# Mutating a minibinder against a Streptomyces cytochrome P450

The target is a cytochrome P450 from Streptomyces, possibly a single domain of it.

Target sequence: RRAELGLDDSAPVSGPVTWAFRRRSTGLGELGLLRHPNQLRALRENPGLIEEGVDEFVRYDAPVQLVARITTADVEVGGKTIPAGSKIMILLGAANREPHRYENPDALDMTRIDIKPLAFGGGPHYCIGALLGQIEGRLVFTELLRRYRNISLTTEDVVWRPHVNFRGLSELRVDLVP

Starting binder: QDEIFSPENRKKLIIVLGNGLAFIIDDNGEIVEPPDPEAKEEFKRAMRRFYRMQNEKGLSAEEVFKRMREIFDELQ

The predicted pose of the binder on its target:
Amino acid sequence: RRAELGLDDSAPVSGPVTWAFRRRSTGLGELGLLRHPNQLRALRENPGLIEEGVDEFVRYDAPVQLVARITTADVEVGGKTIPAGSKIMILLGAANREPHRYENPDALDMTRIDIKPLAFGGGPHYCIGALLGQIEGRLVFTELLRRYRNISLTTEDVVWRPHVNFRGLSELRVDLVP
Amino acid sequence: QDEIFSPENRKKLIIVLGNGLAFIIDDNGEIVEPPDPEAKEEFKRAMRRFYRMQNEKGLSAEEVFKRMREIFDELQ
């Protein structure tokens, strides 16, 4: 896994590499940074941004795009009561990009403060798998920034997993420069 | 009477946005209620944003709505 990312070699890898993603690993944080070179540069100049950056990745590209639930009690939403037993659907990806919550919501911005992404349904629907993905994101970017002075997309044609309710890559092609 | 969430509307799809708005959608994807123009426009913006994120993955609006309908119908 680490060797596929260019992390396990004693000498850094130079040139094109294909990153493959499985299970909880989505590649979304990597794609977001590679599509926002000024944000990648900001992270290099201030590694402390990684703490908030993991939450910003989840806000910007939520791995779980929607959840469906049946209410077990009356639920207050926007001054309205949704009765118990109602089928509801929450659009997490869209919710994390609401302009009322976040200025320039379609842009990745590692300097955002007070980020509370709805990656897992919010409130009582929080799940452990999303937490593990955040931890993996921190480890990956810490190592990549240490090993490589330049990382760029080989192509903008990325390979997506074909699911509506989940967002993630199958692979990502990058050029590594030690 | 809670006109928004009457018994006849409980069978329809309820979409909840992260900003606390809720909408009732019929089998054709049309907004049933409430038709407050500001809330309706906000819903349309959120749906366009959601569809755009799915279209980036090669999924058409029809494929997305069909899958959302399937998920809703399978929910127990």

All structures and outcomes here are computed predictions, untested by experiment.

## Round 1

The mutation p.Phe5Leu, in the binder's N-terminal loop, is favored by the calculation and becomes the incumbent. Phe5 lies against target Lys80, Thr81, Ile82 and Pro83. Leucine gives up that packing, but its backbone hydrogen-bonds to that of target Thr81, as does the backbone of binder Glu3. The smaller side chain may let the two main chains approach each other.

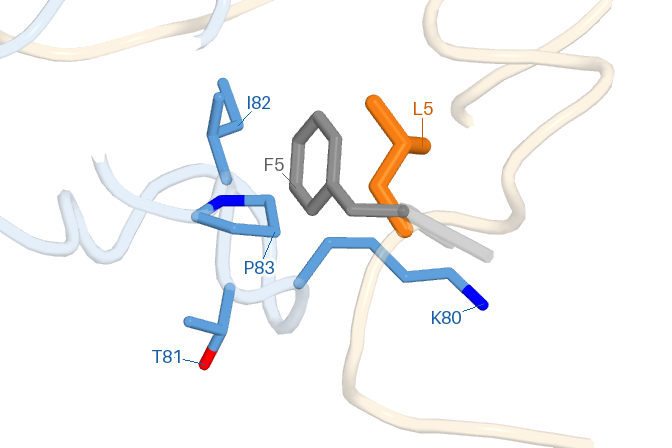
Binder p.Phe5Leu (old side chain gray, new orange) beside target Lys80, Thr81, Ile82 and Pro83 (blue). These views use one predicted model apiece and draw its polar contacts as dashes; the text follows the consensus of the predictions, so the two can differ.

## Round 2

With p.Leu17Tyr, in the first strand, predicted affinity falls, so the incumbent stays. Leucine only grazes target Ala95 and Glu98, and tyrosine adds just a glancing contact with Leu91. The larger ring seems to gain little, while the backbone bonds to target Thr81 disappear.

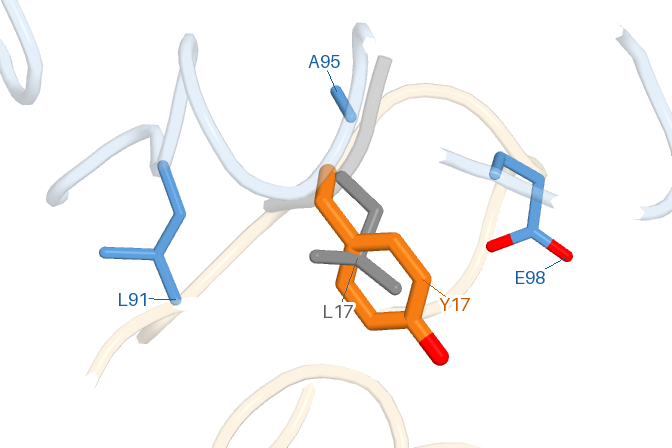
Binder p.Leu17Tyr near target Leu91, Ala95 and Glu98.

## Round 3

The combination p.Gly18Phe/p.Glu33Gln/p.Phe50Arg/p.Lys57Tyr is strongly disfavored by the calculation and dropped. In the binder's second helix, Phe50 rests on target Gln65, Leu91 and Ala94. Arginine keeps only Ala94 and brings a positive charge near target Arg167, which probably repels it. Binder Tyr57 loses the lysine's contacts with target Trp160, His163 and Phe166. Although binder Phe18 gains packing, the pose shifts, and no single mutation can be blamed.

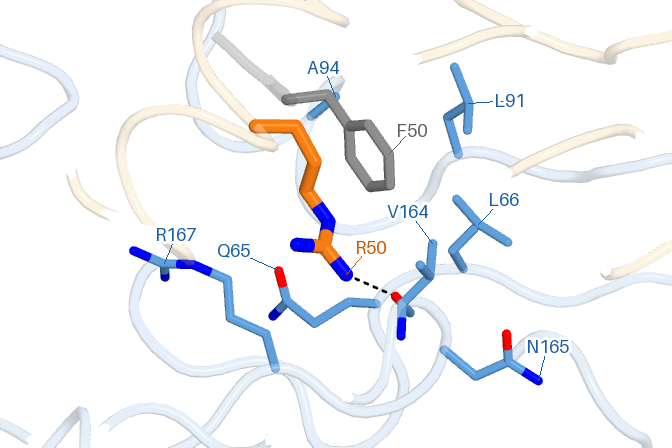
Binder p.Phe50Arg among target Gln65, Leu91, Ala94 and Arg167.

## Round 4

Under p.Leu13Val/p.Ile15Leu/p.Glu42Gln/p.Phe72Gly, predicted affinity falls steeply, and the incumbent stands. Phe72, in the binder's third helix, covers target Lys87, Ile88 and Met89. Glycine retains only the backbone hydrogen bond to Lys87, plausibly leaving a cavity. Binder residue 15 also trades target Leu91 for Met89, and Gln42 loses the glutamate's bond to target His100.

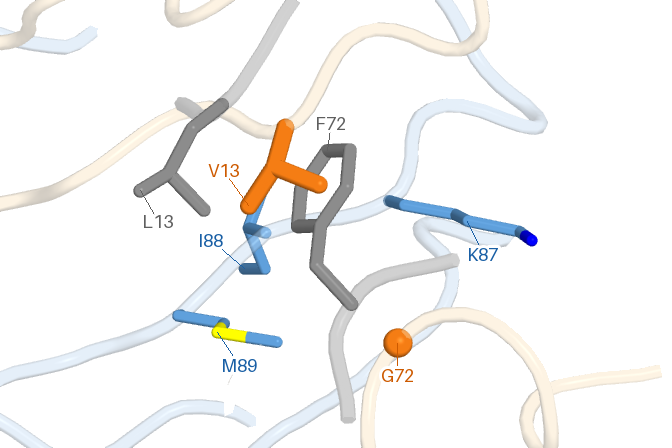
Binder p.Phe72Gly/p.Leu13Val with target Lys87, Ile88 and Met89.

## Round 5

Next, p.Glu3Ile/p.Ile14Phe/p.Asn19Tyr/p.Lys57Trp is heavily disfavored by the calculation and discarded. The aromatic rings all find packing partners, with binder Trp57 meeting target Gln65, Trp160 and Arg167. However, the lysine's hydrogen bonds to the target backbone at His163 and Phe166 vanish, as does the pairing with target Thr81. Added bulk apparently fails to repay the lost polar contacts.

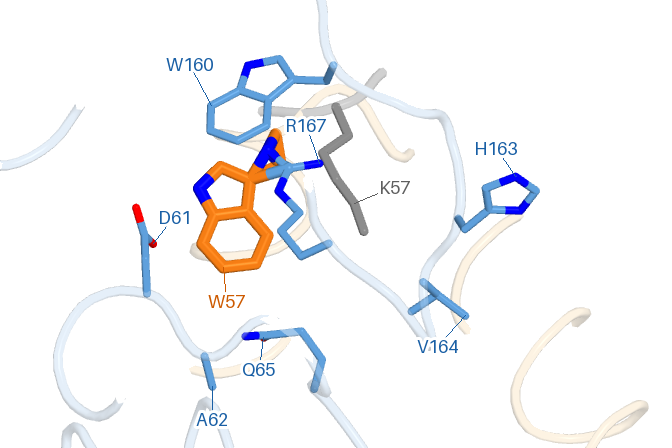
Binder p.Lys57Trp beside target Gln65, Trp160, His163 and Arg167.

## Round 6

The pair p.Ala22Lys/p.Phe72Leu makes predicted affinity fall sharply and is not kept. Ala22, in the binder's second strand, sits against target Val77, whereas lysine reaches Ile82, taking a charge toward nonpolar surface. Binder Leu72 still touches target Met89 but no longer packs against Lys87 or Ile88. Either change could be costly.

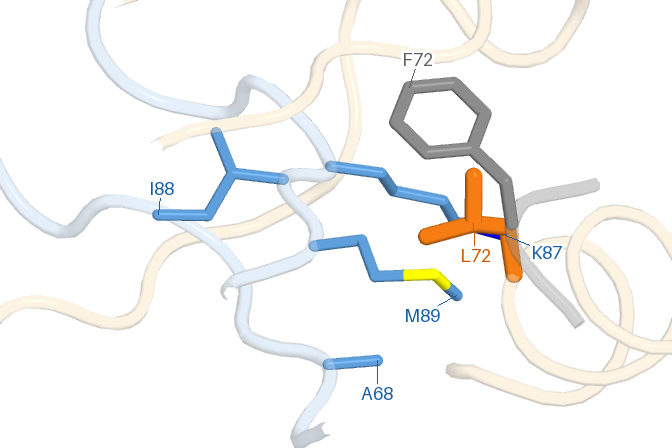
Binder p.Phe72Leu with target Ala68, Lys87, Ile88 and Met89.

## Round 7

Given p.Arg10Leu/p.Ala22Glu/p.Gln54Arg/p.Leu75Ile, the calculation strongly disfavors the variant. In the incumbent, which stays, binder Leu75 nestles among target Ala68, Arg69, Ile70 and Lys87, while binder Arg10, Ala22 and Gln54 meet target Pro83, Val77 and Gln65, respectively. The variant cannot be placed reliably on the target, so its contacts offer no explanation.

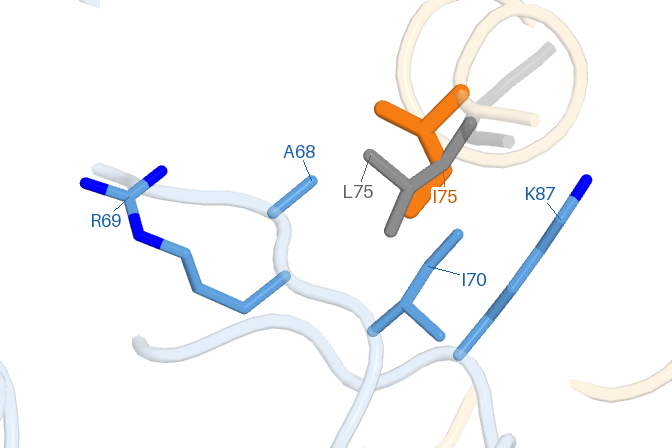
Binder p.Leu75Ile with target Ala68, Arg69, Ile70 and Lys87.

## Round 8

For p.Asn19Leu/p.Phe50Ile, predicted affinity falls far below the incumbent's, and neither mutation is kept. Binder Asn19 only skims target Glu98, whereas Phe50 is well packed. A shorter, branched isoleucine may be unable to span target Gln65, Leu91 and Ala94, but the modelled complex is too uncertain to show this.

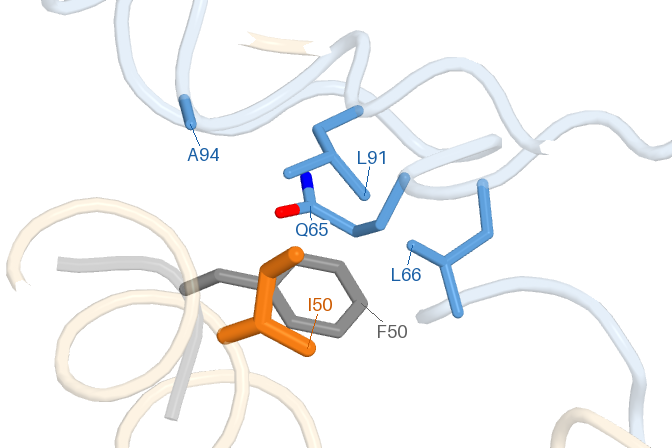
Binder p.Phe50Ile with target Gln65, Leu66, Leu91 and Ala94.

## Round 9

The set p.Ile14Leu/p.Leu17Met/p.Gly18Pro/p.Asp73Thr leaves predicted affinity about level, so the incumbent remains. Binder Leu14 preserves the packing against target Ile88 and the backbone pairing with Met89, and binder Thr73 keeps the bond to target Lys87. In a binder loop, Pro18 exchanges a hydrogen bond to target Glu98 for contact with Ile90, Ala95 and Leu118, perhaps offsetting the lost pairing with target Thr81.

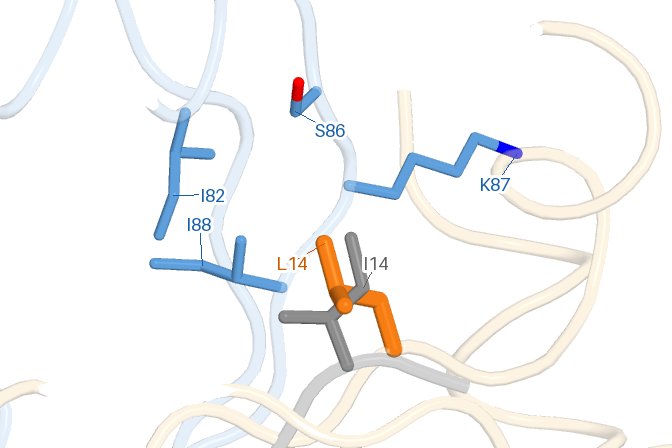
Binder p.Ile14Leu near target Ile82, Ser86, Lys87 and Ile88.

## Round 10

With p.Leu13Arg/p.Val64Leu, predicted affinity hardly moves, and the incumbent is retained. Binder Arg13 abandons the leucine's contact with target Met89 and approaches the similarly charged Lys87. A new backbone bond between binder Ile14 and target Lys87 may compensate. Binder residue 64 merely brushes target Val164 with either side chain.

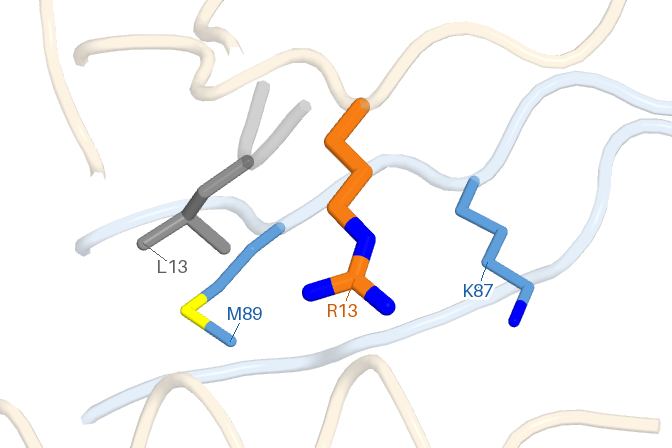
Binder p.Leu13Arg beside target Lys87 and Met89.

## Round 11

Introducing p.Asp2Pro/p.Met53Phe makes predicted affinity rise, giving a new incumbent. In the binder's second helix, Phe53 keeps the methionine's contacts with target Gly93, Arg97 and Arg167 and adds Gln65. A flat ring may suit this site, since it can lie against arginine and amide groups. Binder Pro2 loses a hydrogen bond to target Lys80 and makes only light contacts. Neither mutation is tested alone, so the credit belongs to the pair.

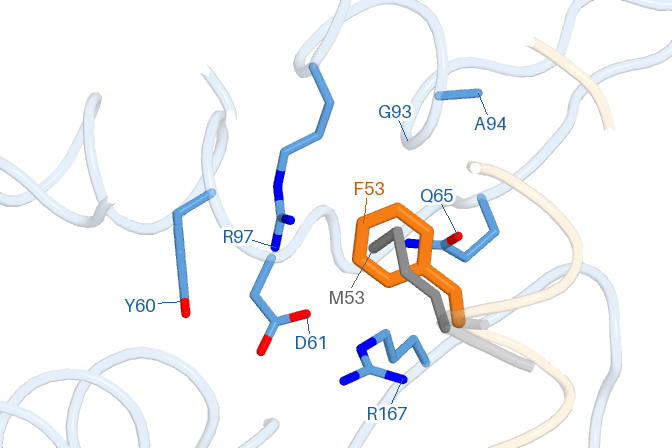
Binder p.Met53Phe among target Gln65, Gly93, Arg97 and Arg167.

## Round 12

The variant p.Ile15Ala/p.Val64Tyr/p.Ile71Thr/p.Phe72Val is disfavored by the calculation by a wide margin and set aside. Binder Ala15 no longer reaches target Leu91, and binder Thr71 loses the isoleucine's contacts with target Leu66, Met89 and Asn165. The binder's Tyr64 and Val72 do find packing, but it settles in a different position. Shrinking several hydrophobic side chains together probably undermines the fit.

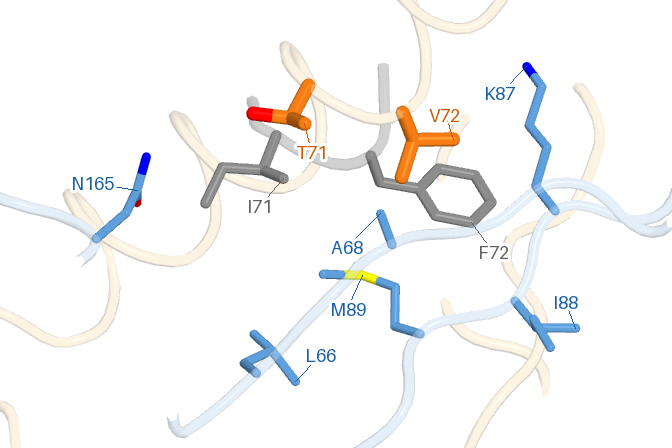
Binder p.Phe72Val/p.Ile71Thr with target Leu66, Lys87, Met89 and Asn165.

## Round 13

After p.Ile4Arg/p.Glu33Ile, both in loops, predicted affinity falls and the incumbent holds. Binder Ile4 makes little contact, while arginine forms a salt bridge with target Asp74 and leans on Pro83. Binder Ile33 touches target Lys80, as the glutamate does. These contacts do not explain the fall, though removing a negative charge beside that lysine could contribute.

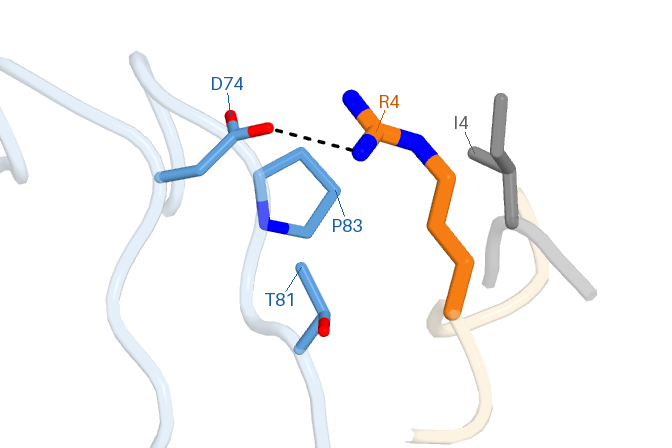
Binder p.Ile4Arg near target Asp74, Thr81 and Pro83.

## Round 14

The combination p.Ile4Arg/p.Arg10Lys/p.Arg49Val/p.Lys57Gln is favored by the calculation and takes over as incumbent. Binder Arg4 again pairs with target Asp74, this time with binder Glu33 intact, suggesting that the previous fall owes more to losing that glutamate.

Binder Gln57 keeps the contact with target Trp160 and the bond to the His163 backbone, and adds packing against Pro162 and Arg167. Binder Val49 preserves contact with target Ala94 and Arg97 while removing a positive charge from a basic neighborhood. Binder Lys10 lets go of target Pro83. The individual contributions remain unresolved.

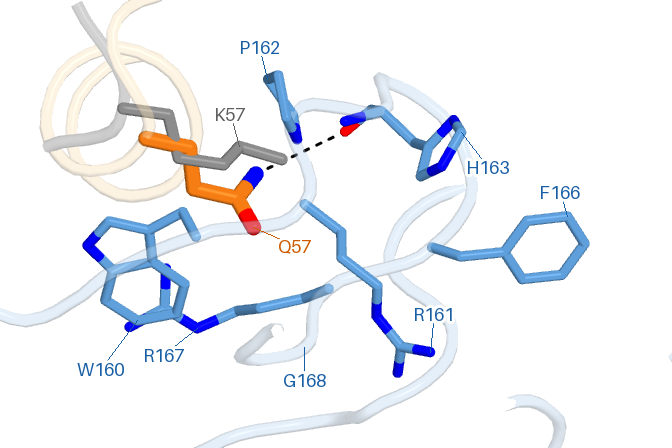
Binder p.Lys57Gln beside target Trp160, Pro162, His163 and Arg167.

## Round 15

With p.Glu3Gln/p.Leu13Pro, the calculation shows no clear preference, so the incumbent stays. Binder Gln3 loses the salt bridge to target Lys80 but keeps the backbone bonds to Gly79 and Thr81, suggesting that the main chain matters more here. Binder Pro13 gives up target Met89, while binder Ile14 again gains a backbone bond to target Lys87.

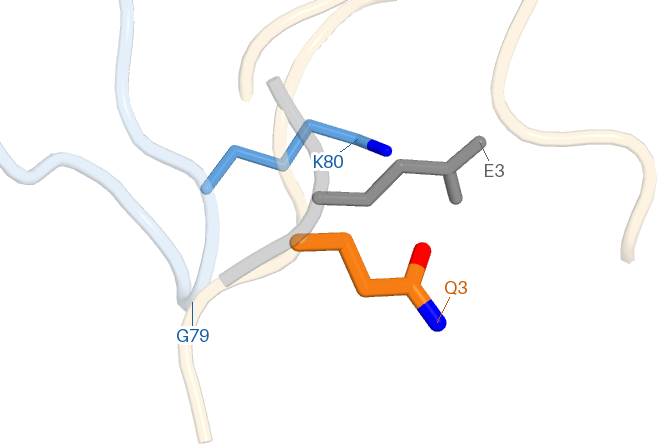
Binder p.Glu3Gln with target Gly79 and Lys80.

## What the predictions favor

The best design carries p.Asp2Pro/p.Ile4Arg/p.Phe5Leu/p.Arg10Lys/p.Arg49Val/p.Met53Phe/p.Lys57Gln. Its predicted affinity is far above that of the starting binder, and its interface is modelled with confidence.

Final binder: QPERLSPENKKKLIIVLGNGLAFIIDDNGEIVEPPDPEAKEEFKRAMRVFYRFQNEQGLSAEEVFKRMREIFDELQ

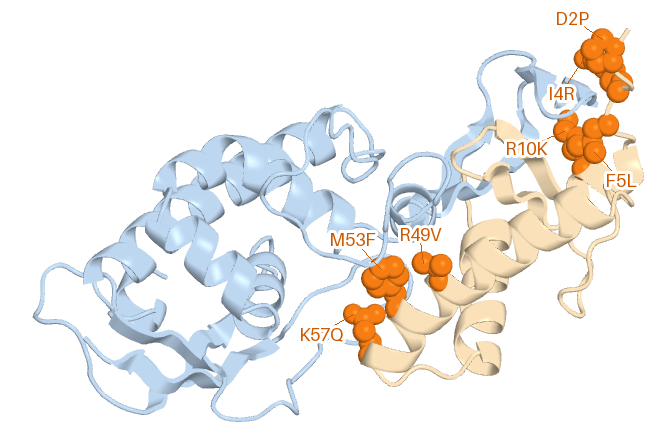
The whole final complex, with the target pale blue, the binder pale orange and side chains that differ from the start as orange spheres.

The predictions favor backbone pairing, with binder residues 3 and 5 bonded to target Thr81, and binder Ile14 and Val16 to target Met89. Leucine is preferred to phenylalanine at binder position 5. Complementary charges appear to support the interface: binder Arg4 faces target Asp74, binder Glu33 faces target Lys80, and binder Glu56 faces target Arg35 and Arg167.

They also favor substantial hydrophobic side chains at binder positions 15, 50, 71, 72 and 75, covering the target strands around Leu66, Ala68, Lys87, Met89 and Leu91. Near target Arg167, the favored combinations place an aromatic ring at binder position 53 and a slender hydrogen-bond donor at 57. Binder position 13 is comparatively tolerant.

The calculation argues against tyrosine at binder position 17. On evidence from combined mutations only, it also argues against replacing binder Phe50 or Phe72, shrinking Ile15 or Ile71, putting a charge at position 22, or placing a large ring at 57.